Q: The target is the flagellar transcriptional regulator FlhD from Burkholderiaceae: MTGQGDIFDAIAEFNRAYLVLAQRMLRGDYEQGKRQLGISDDIAASIVALTPDQIDAIAASGELFCEFRIEHAPGRA

The starting design is an 82-residue minibinder: SSDSKELKELAKDAKKVFKAAIKLLEKLAKKSDNSDIIKENKKEMKDALKKEEENDNDEDVIGFYIKSLKKLKKIVSFVIKI

Predicted starting complex, target first:
Amino acid sequence: MTGQGDIFDAIAEFNRAYLVLAQRMLRGDYEQGKRQLGISDDIAASIVALTPDQIDAIAASGELFCEFRIEHAPGRA
Amino acid sequence: SSDSKELKELAKDAKKVFKAAIKLLEKLAKKSDNSDIIKENKKEMKDALKKEEENDNDEDVIGFYIKSLKKLKKIVSFVIKI
Repeated sequence: MTGQGDIFDAIAEFNRAYLVLAQRMLRGDYEQGKRQLGISDDIAASIVALTPDQIDAIAASGELFCEFRIEHAPGRA
Repeated sequence: SSDSKELKELAKDAKKVFKAAIKLLEKLAKKSDNSDIIKENKKEMKDALKKEEENDNDEDVIGFYIKSLKKLKKIVSFVIKI
């Protein structure tokens, strides 16, 4: 009965933890946070502006909310 | 300076995200026909977690955990879409 709920709960826990981390990184050093997270300016600005209630709503959406870019290492285009 | 304290807080948050990702993979492995791929990735992440818990360079640890989440995104997207 609760099998799908367990996965949604795990997604929500991941999304919440990710958004909290991302928001802290961007608020601490916006440009470095964007580079480390590999996200666009639009997404970064949106994450910075999230309220706790908005984070909870996104976390509970059932969609995996994470954006990553592969370009962490120098020398790749 | 308080930069070292902030880095420690960020490393704790990155570790929390990484642990949540391992938990997600564990639950997906129980529900998916692709469980071998998921279990292999979960094992890799658990081994990496143990190794990085002894790393005292917080900036390296943050970078490692975030980079490793890229593989998670690919695996989860593959499993959920199928």

Where does it sit?

A: Binder helix 1 lies along target residues Gly3 to Met25, a hydrophobic strip including Ile7, Ile11, Phe14 and Leu21, edged by charged Glu13 and Arg24. Binder helix 3 also reaches target Leu37 and the stretch from Leu64 to Phe68. All structures and binding outcomes here are computed, not measured. Each mutant is compared with the template, the best binder so far.

Q: Binder Leu72 rests on target Phe14, and binder Val76 on target Leu64. Would the L72Y, V76H mutant be preferred over the template?

A: No, neither is predicted to bind better. Both new rings keep the old partners, although the binder shifts position.

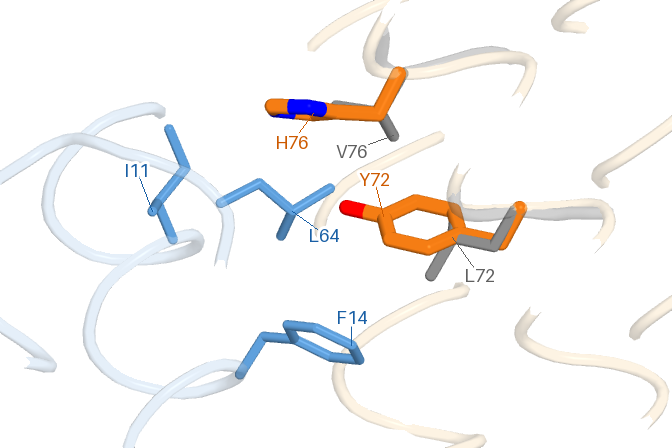
L72Y and V76H beside target Ile11, Phe14 and Leu64, with old side chains gray, new ones orange and target residues blue. Throughout, dashed lines are the polar contacts of just the one model drawn; some don't hold up in repeat predictions, and the text doesn't count them.

Q: Binder Lys73 contacts target Cys66 and Phe68 and forms a salt bridge with Glu67, while binder Ile80 grazes target Ile11. Would K73M with I80L leave binding unaffected?

A: No, predicted binding rises, and this becomes the template. Met73 lies against target Phe14 and Cys66, while Leu80 remains peripheral. Binder Leu72 leaves Phe14, but binder Lys70 gains target Leu37 and a hydrogen bond to the Gln36 backbone. Hydrophobic packing may outweigh the lost salt bridge, though neither swap is tested alone.

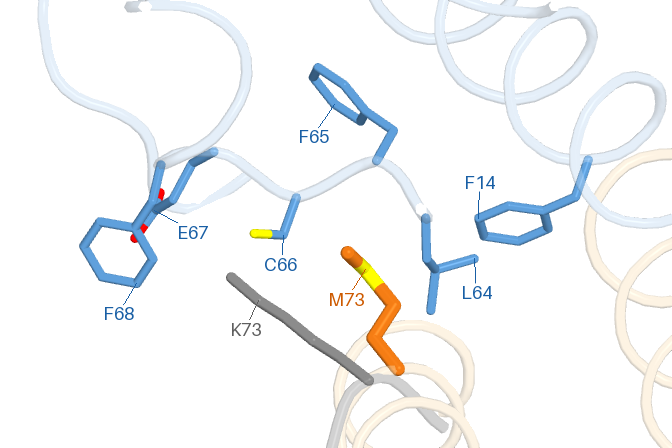
K73M near target Phe14, Cys66, Glu67 and Phe68.

Q: Binder Val17 nestles among target Phe14, Ala17, Tyr18 and Leu21, and binder Ile66 meets target Met25 and Leu37. With V17A and I66V, would the binder hold more firmly?

A: No, about as firmly in the model. The new alanine reaches only target Ala17, while Val66 keeps both partners. The contacts don't explain why the lost packing costs so little.

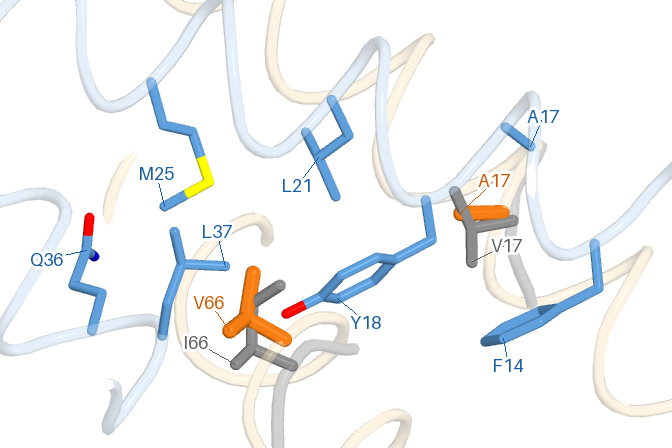
V17A and I66V with target Phe14, Ala17, Leu21, Met25 and Leu37.

Q: Binder Lys31 touches target Gly3 and Ile7, and binder Lys70 holds target Gln36 and Leu37. Would ordering K31V with K70R give me a better binder?

A: No, an equivalent one is expected. Both new side chains only skim the target, and the hydrogen bond disappears. Binder Leu80 settles onto target Leu64, perhaps compensating.

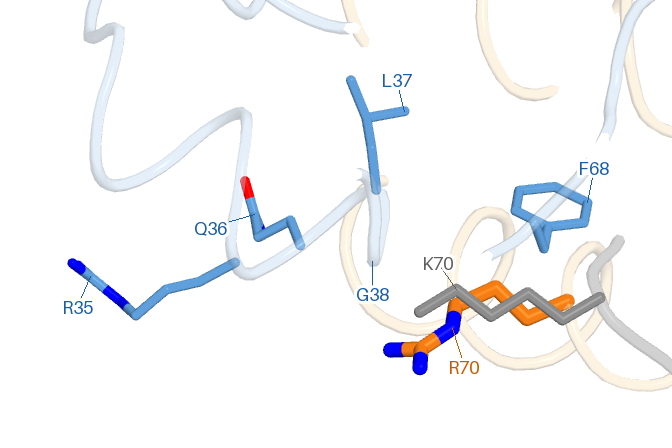
K70R near target Arg35, Gln36, Leu37 and Gly38.

Q: Binder Leu24 sits against target Ala10 and Ile11, and binder Lys31 against target Gly3 and Ile7. Does L24D with K31E raise, lower or preserve binding?

A: It lowers predicted binding sharply. No reliable arrangement emerges, so the new contacts are unknown. Burying aspartate's charge against a nonpolar patch is a plausible cause, though Glu31 may contribute.

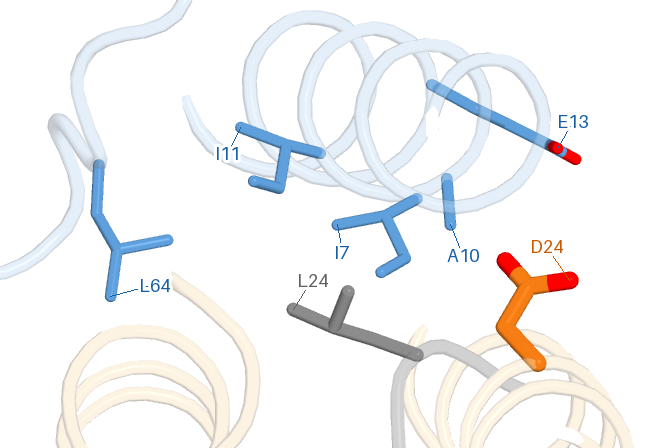
L24D with target Ile7, Ala10 and Ile11.

Q: V17A trims the valine among target Phe14, Ala17, Tyr18 and Leu21, and K70Y replaces the lysine on target Gln36 and Leu37. Is this mutant preferred?

A: No, the predictions favor neither. The alanine again touches only target Ala17. Tyr70 trades the hydrogen bond for packing against target Phe68, Ala73 and Pro74, which may offset the losses.

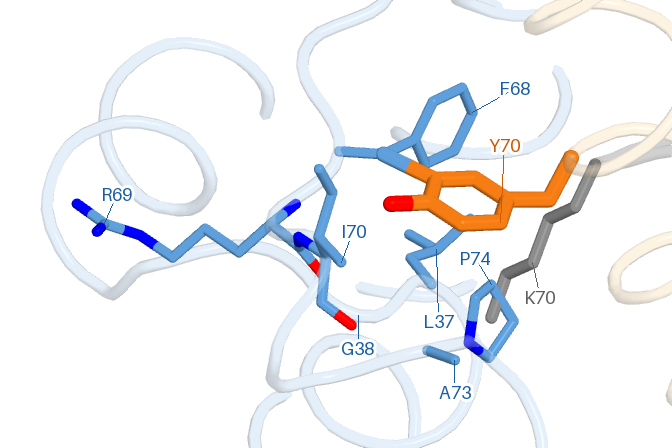
K70Y near target Leu37, Phe68, Ala73 and Pro74.

Q: V17F enlarges that same valine, and V76F replaces one that now just brushes target Leu64. Is binding unaffected?

A: Yes, essentially, as computed. Phe17 keeps the valine's partners, and Phe76 reaches target Phe14 and Leu64. However, binder Ala20 and Leu69 lose Phe14, and binder Lys70 loses its hydrogen bond, so the added bulk seems merely to redistribute contact.

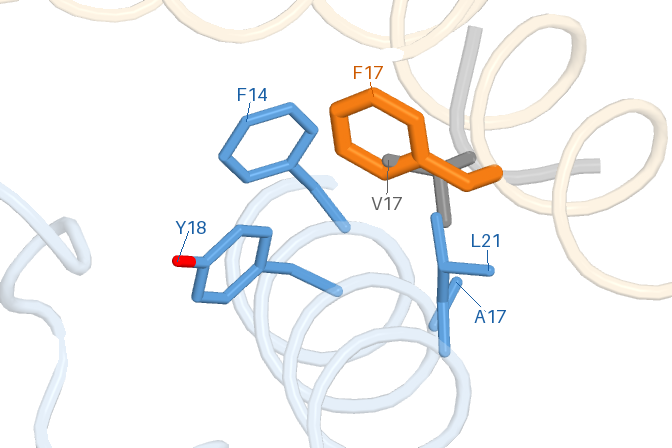
V17F among target Phe14, Ala17, Tyr18 and Leu21.

Q: Binder Leu24 covers target Ala10 and Ile11, while binder Ser77 hardly reaches target Leu64. Would L24Q with S77H tighten the hold?

A: No, the predicted hold is far weaker, with no dependable placement. Glutamine is polar but uncharged, hinting that position 24 needs hydrophobic packing and not just neutrality. His77 could share the blame.

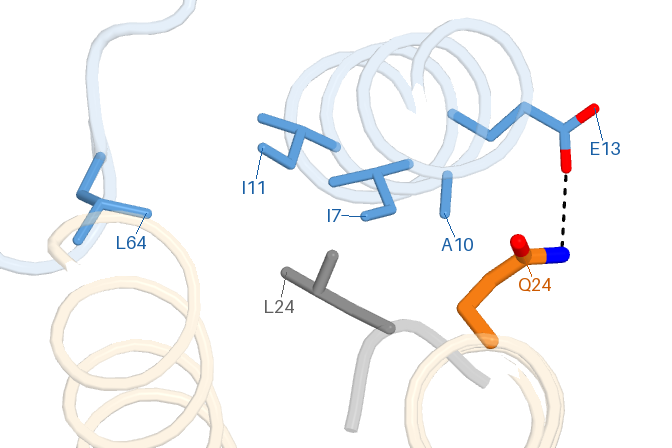
L24Q with target Ile7, Ala10 and Ile11.

Q: Binder Lys70 engages target Gln36 and Leu37, and binder Val76 grazes target Leu64. Would K70R with V76I make a better binder?

A: No, a comparable one by prediction. Ile76 rests on Leu64 and binder Lys27 gains a salt bridge to target Asp6, but Arg70 makes no hydrogen bond. These changes may cancel.

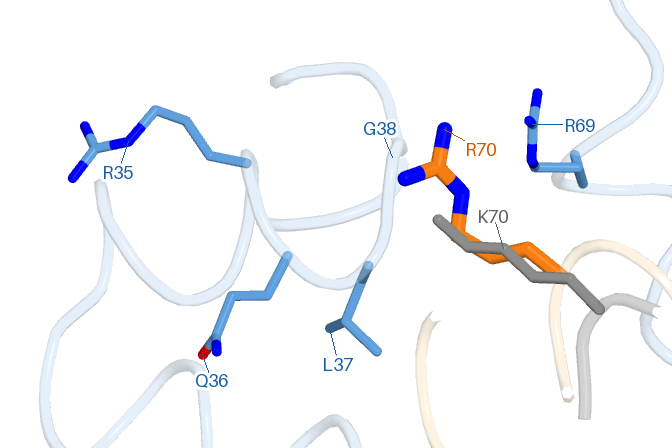
K70R beside target Arg35, Gln36, Leu37 and Gly38.

Q: Binder Ala11 has no lasting target contact, and binder Val76 still only skims target Leu64. What does A11R with V76L do to binding?

A: It raises computed binding, and both swaps enter the template. Leu76 and binder Leu80 now press against target Leu64, while Arg11 finds no steady partner. Better hydrophobic coverage is a reasonable guess, but arginine could help indirectly.

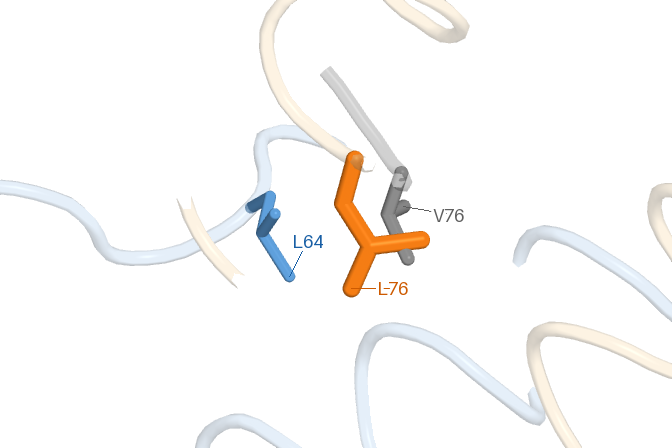
V76L beside target Leu64.

Q: Binder Leu76 now lies on target Leu64, and binder Lys81 has no stable target partner. Would the L76F, K81R mutant be preferred?

A: No, the two are predicted to bind alike. Phe76 adds target Phe14, and Arg81 stays unengaged. Once again, a ring at 76 brings extra contact without evident benefit.

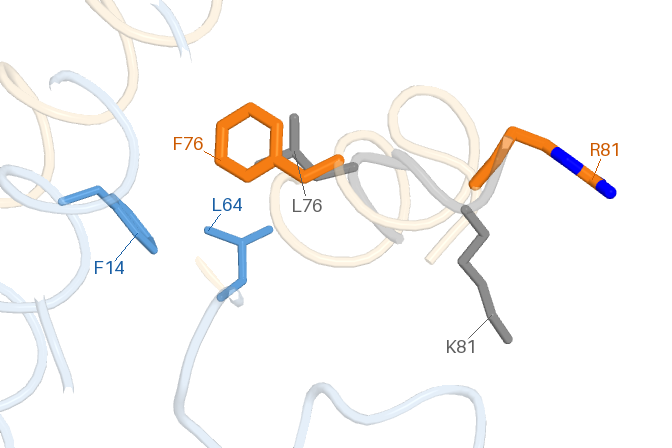
L76F and K81R with target Phe14 and Leu64.

Q: Binder Val17 faces target Phe14, Ala17, Tyr18 and Leu21, and binder Leu24 faces target Ala10 and Ile11. Would V17W with L24Y leave binding unchanged?

A: No, modelled binding drops steeply, and the binder cannot be placed with confidence. Two large rings probably crowd the closely packed helices. Phenylalanine is tolerated at 17, which casts suspicion on Tyr24, but tryptophan is larger still.

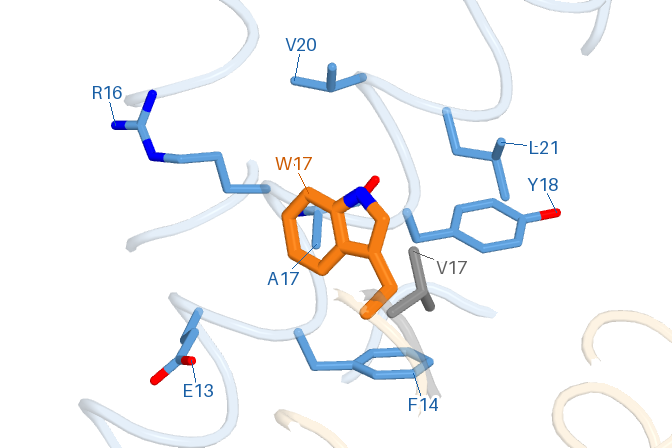
V17W, laid onto the template's pose, near target Phe14, Ala17, Tyr18 and Leu21.

Q: Binder Leu10 contacts target Arg24 and Met25, and binder Lys70 contacts target Gln36 and Leu37. With L10I and K70R, would the grip be firmer?

A: Yes, it is predicted to be, making this the template. Both residues keep their predecessors' contacts, including the backbone hydrogen bond. Binder Glu9 and Asp13 now pack against target Arg24, though Glu9 loses its salt bridge. K70R brings no gain in its earlier pairings, so Ile10 or the combination may be responsible.

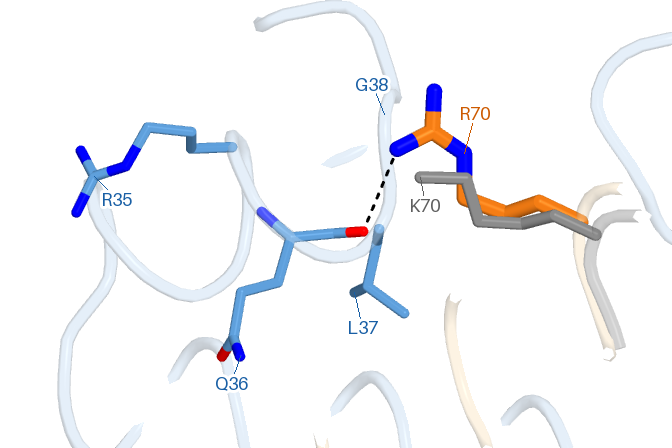
K70R with target Arg35, Gln36, Leu37 and Gly38.

Q: Binder Asp13 touches target Leu21 and forms a salt bridge with Arg24, while binder Arg70 holds target Gln36 and Leu37. Would ordering D13Y with R70I improve my binder?

A: No, a far worse one is expected. Tyr13 lies on target Val20 and Leu21 without the salt bridge, and Ile70 keeps only target Leu37. Other mutants lose the Gln36 hydrogen bond at no net cost, so the missing charge pair is the likelier cause.

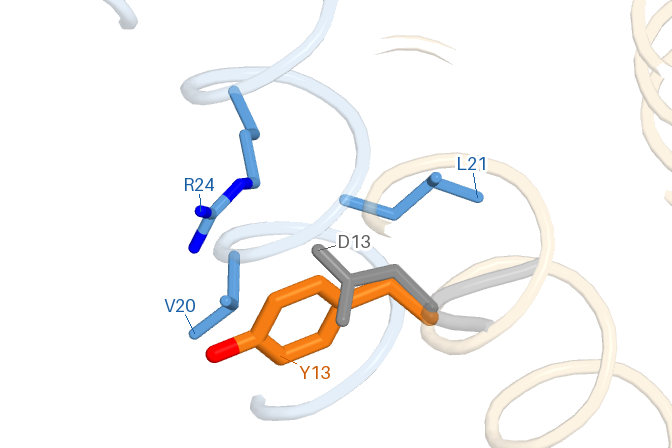
D13Y near target Val20, Leu21 and Arg24.

Q: Binder Ile10 meets target Arg24 and Met25, and binder Ala21 meets target Phe14. Does I10K with A21T raise, lower or preserve binding?

A: It lowers predicted binding. The partners are unchanged, so contacts alone don't explain it. Lysine may be repelled by Arg24, or threonine may fit poorly against Phe14.

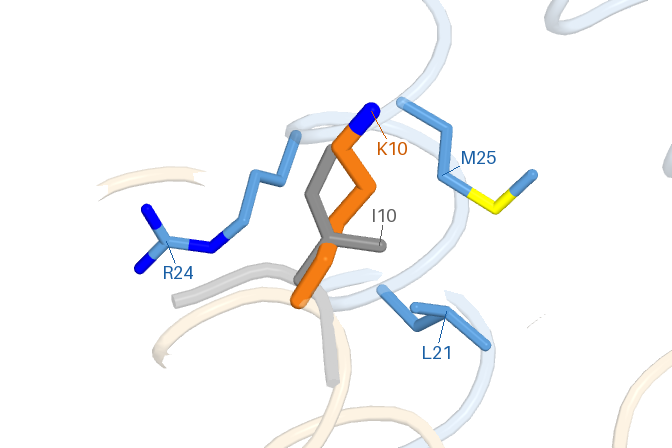
I10K near target Leu21, Arg24 and Met25.

Q: Binder Glu9 leans on target Arg24, and binder Leu69 lightly touches target Phe14. Would the E9L, L69I mutant be preferred?

A: Yes, it is predicted to bind better and becomes the template. Leu9 stays on Arg24, while Ile69 grazes target Tyr18 and Leu21. Binder Glu6, Ile66 and Ile82 gain target Arg24, Gln36 and Leu64, respectively. With Glu9's salt bridge already gone, leucine may better suit arginine's hydrocarbon stem, though Ile69 could also adjust the packing.

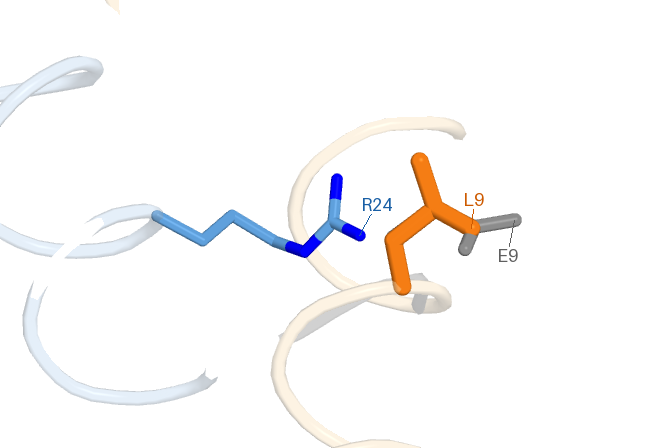
E9L beside target Arg24.

Q: Binder Ala20 sits against target Glu13 and Phe14, and binder Lys31 against target Gly3 and Ile7. Would A20K with K31V leave binding unaffected?

A: No, computed binding drops. Lys20 contacts target Phe14 and Ala17 without pairing with Glu13, and Val31 scarcely reaches Ile7. Binder Glu6 and Leu9 lose target Arg24. Since K31V is tolerated in an earlier mutant, the long lysine may be nudging helix 1 out of place.

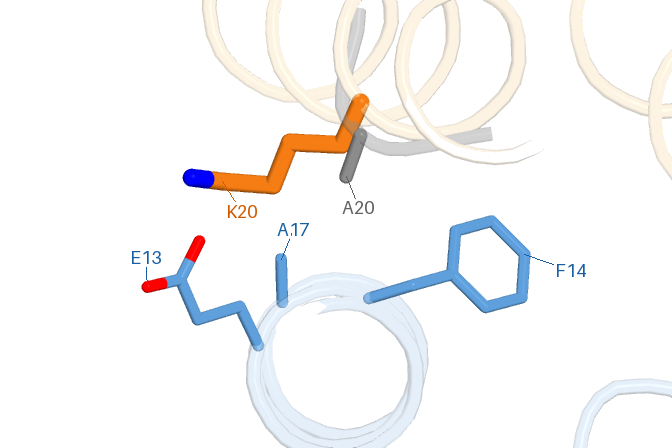
A20K near target Glu13, Phe14 and Ala17.

Q: Which design comes out best?

A: The one carrying E9L, L10I, A11R, L69I, K70R, K73M, V76L and I80L, with a confidently modelled interface and far better predicted binding than the start. Its sequence is: SSDSKELKLIRKDAKKVFKAAIKLLEKLAKKSDNSDIIKENKKEMKDALKKEEENDNDEDVIGFYIKSIRKLMKILSFVLKI

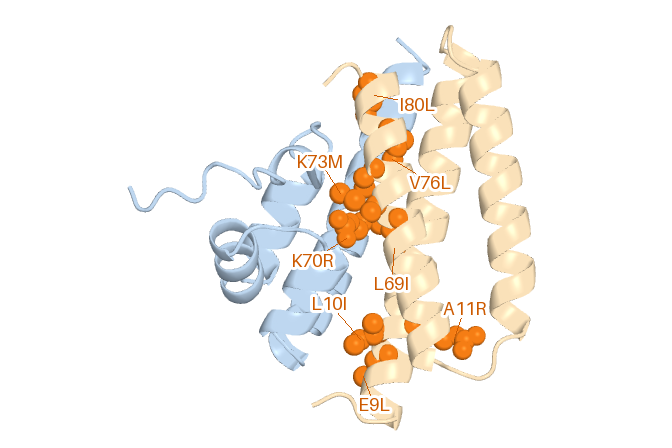
The final complex, with the target pale blue, the binder pale orange and side chains that differ from the start as orange spheres.

Q: What does this target want from a binder?

A: The predictions favor medium-sized hydrophobic side chains backed by a well-placed salt bridge, although paired swaps make each assignment an inference. On binder helix 1, they favor Leu24 against target Ala10 and Ile11, small residues at 20 and 21 beside target Phe14, and Asp13 paired with target Arg24, with aliphatic residues at 9 and 10 nearby. Binder position 17 accepts alanine, valine or phenylalanine.

On binder helix 3, they favor Met73 against target Phe14, Tyr18 and Cys66, leucines at 76 and 80 near target Leu64, and isoleucine or valine at 66 against target Met25 and Leu37. Binder Arg70 hydrogen-bonds to the target backbone at Gln36 and Leu37, though that position seems forgiving.

They disfavor mutants that make binder position 24 polar, put large rings at both 17 and 24, enlarge 20 or 21, place lysine at 10, or give up the Asp13 salt bridge.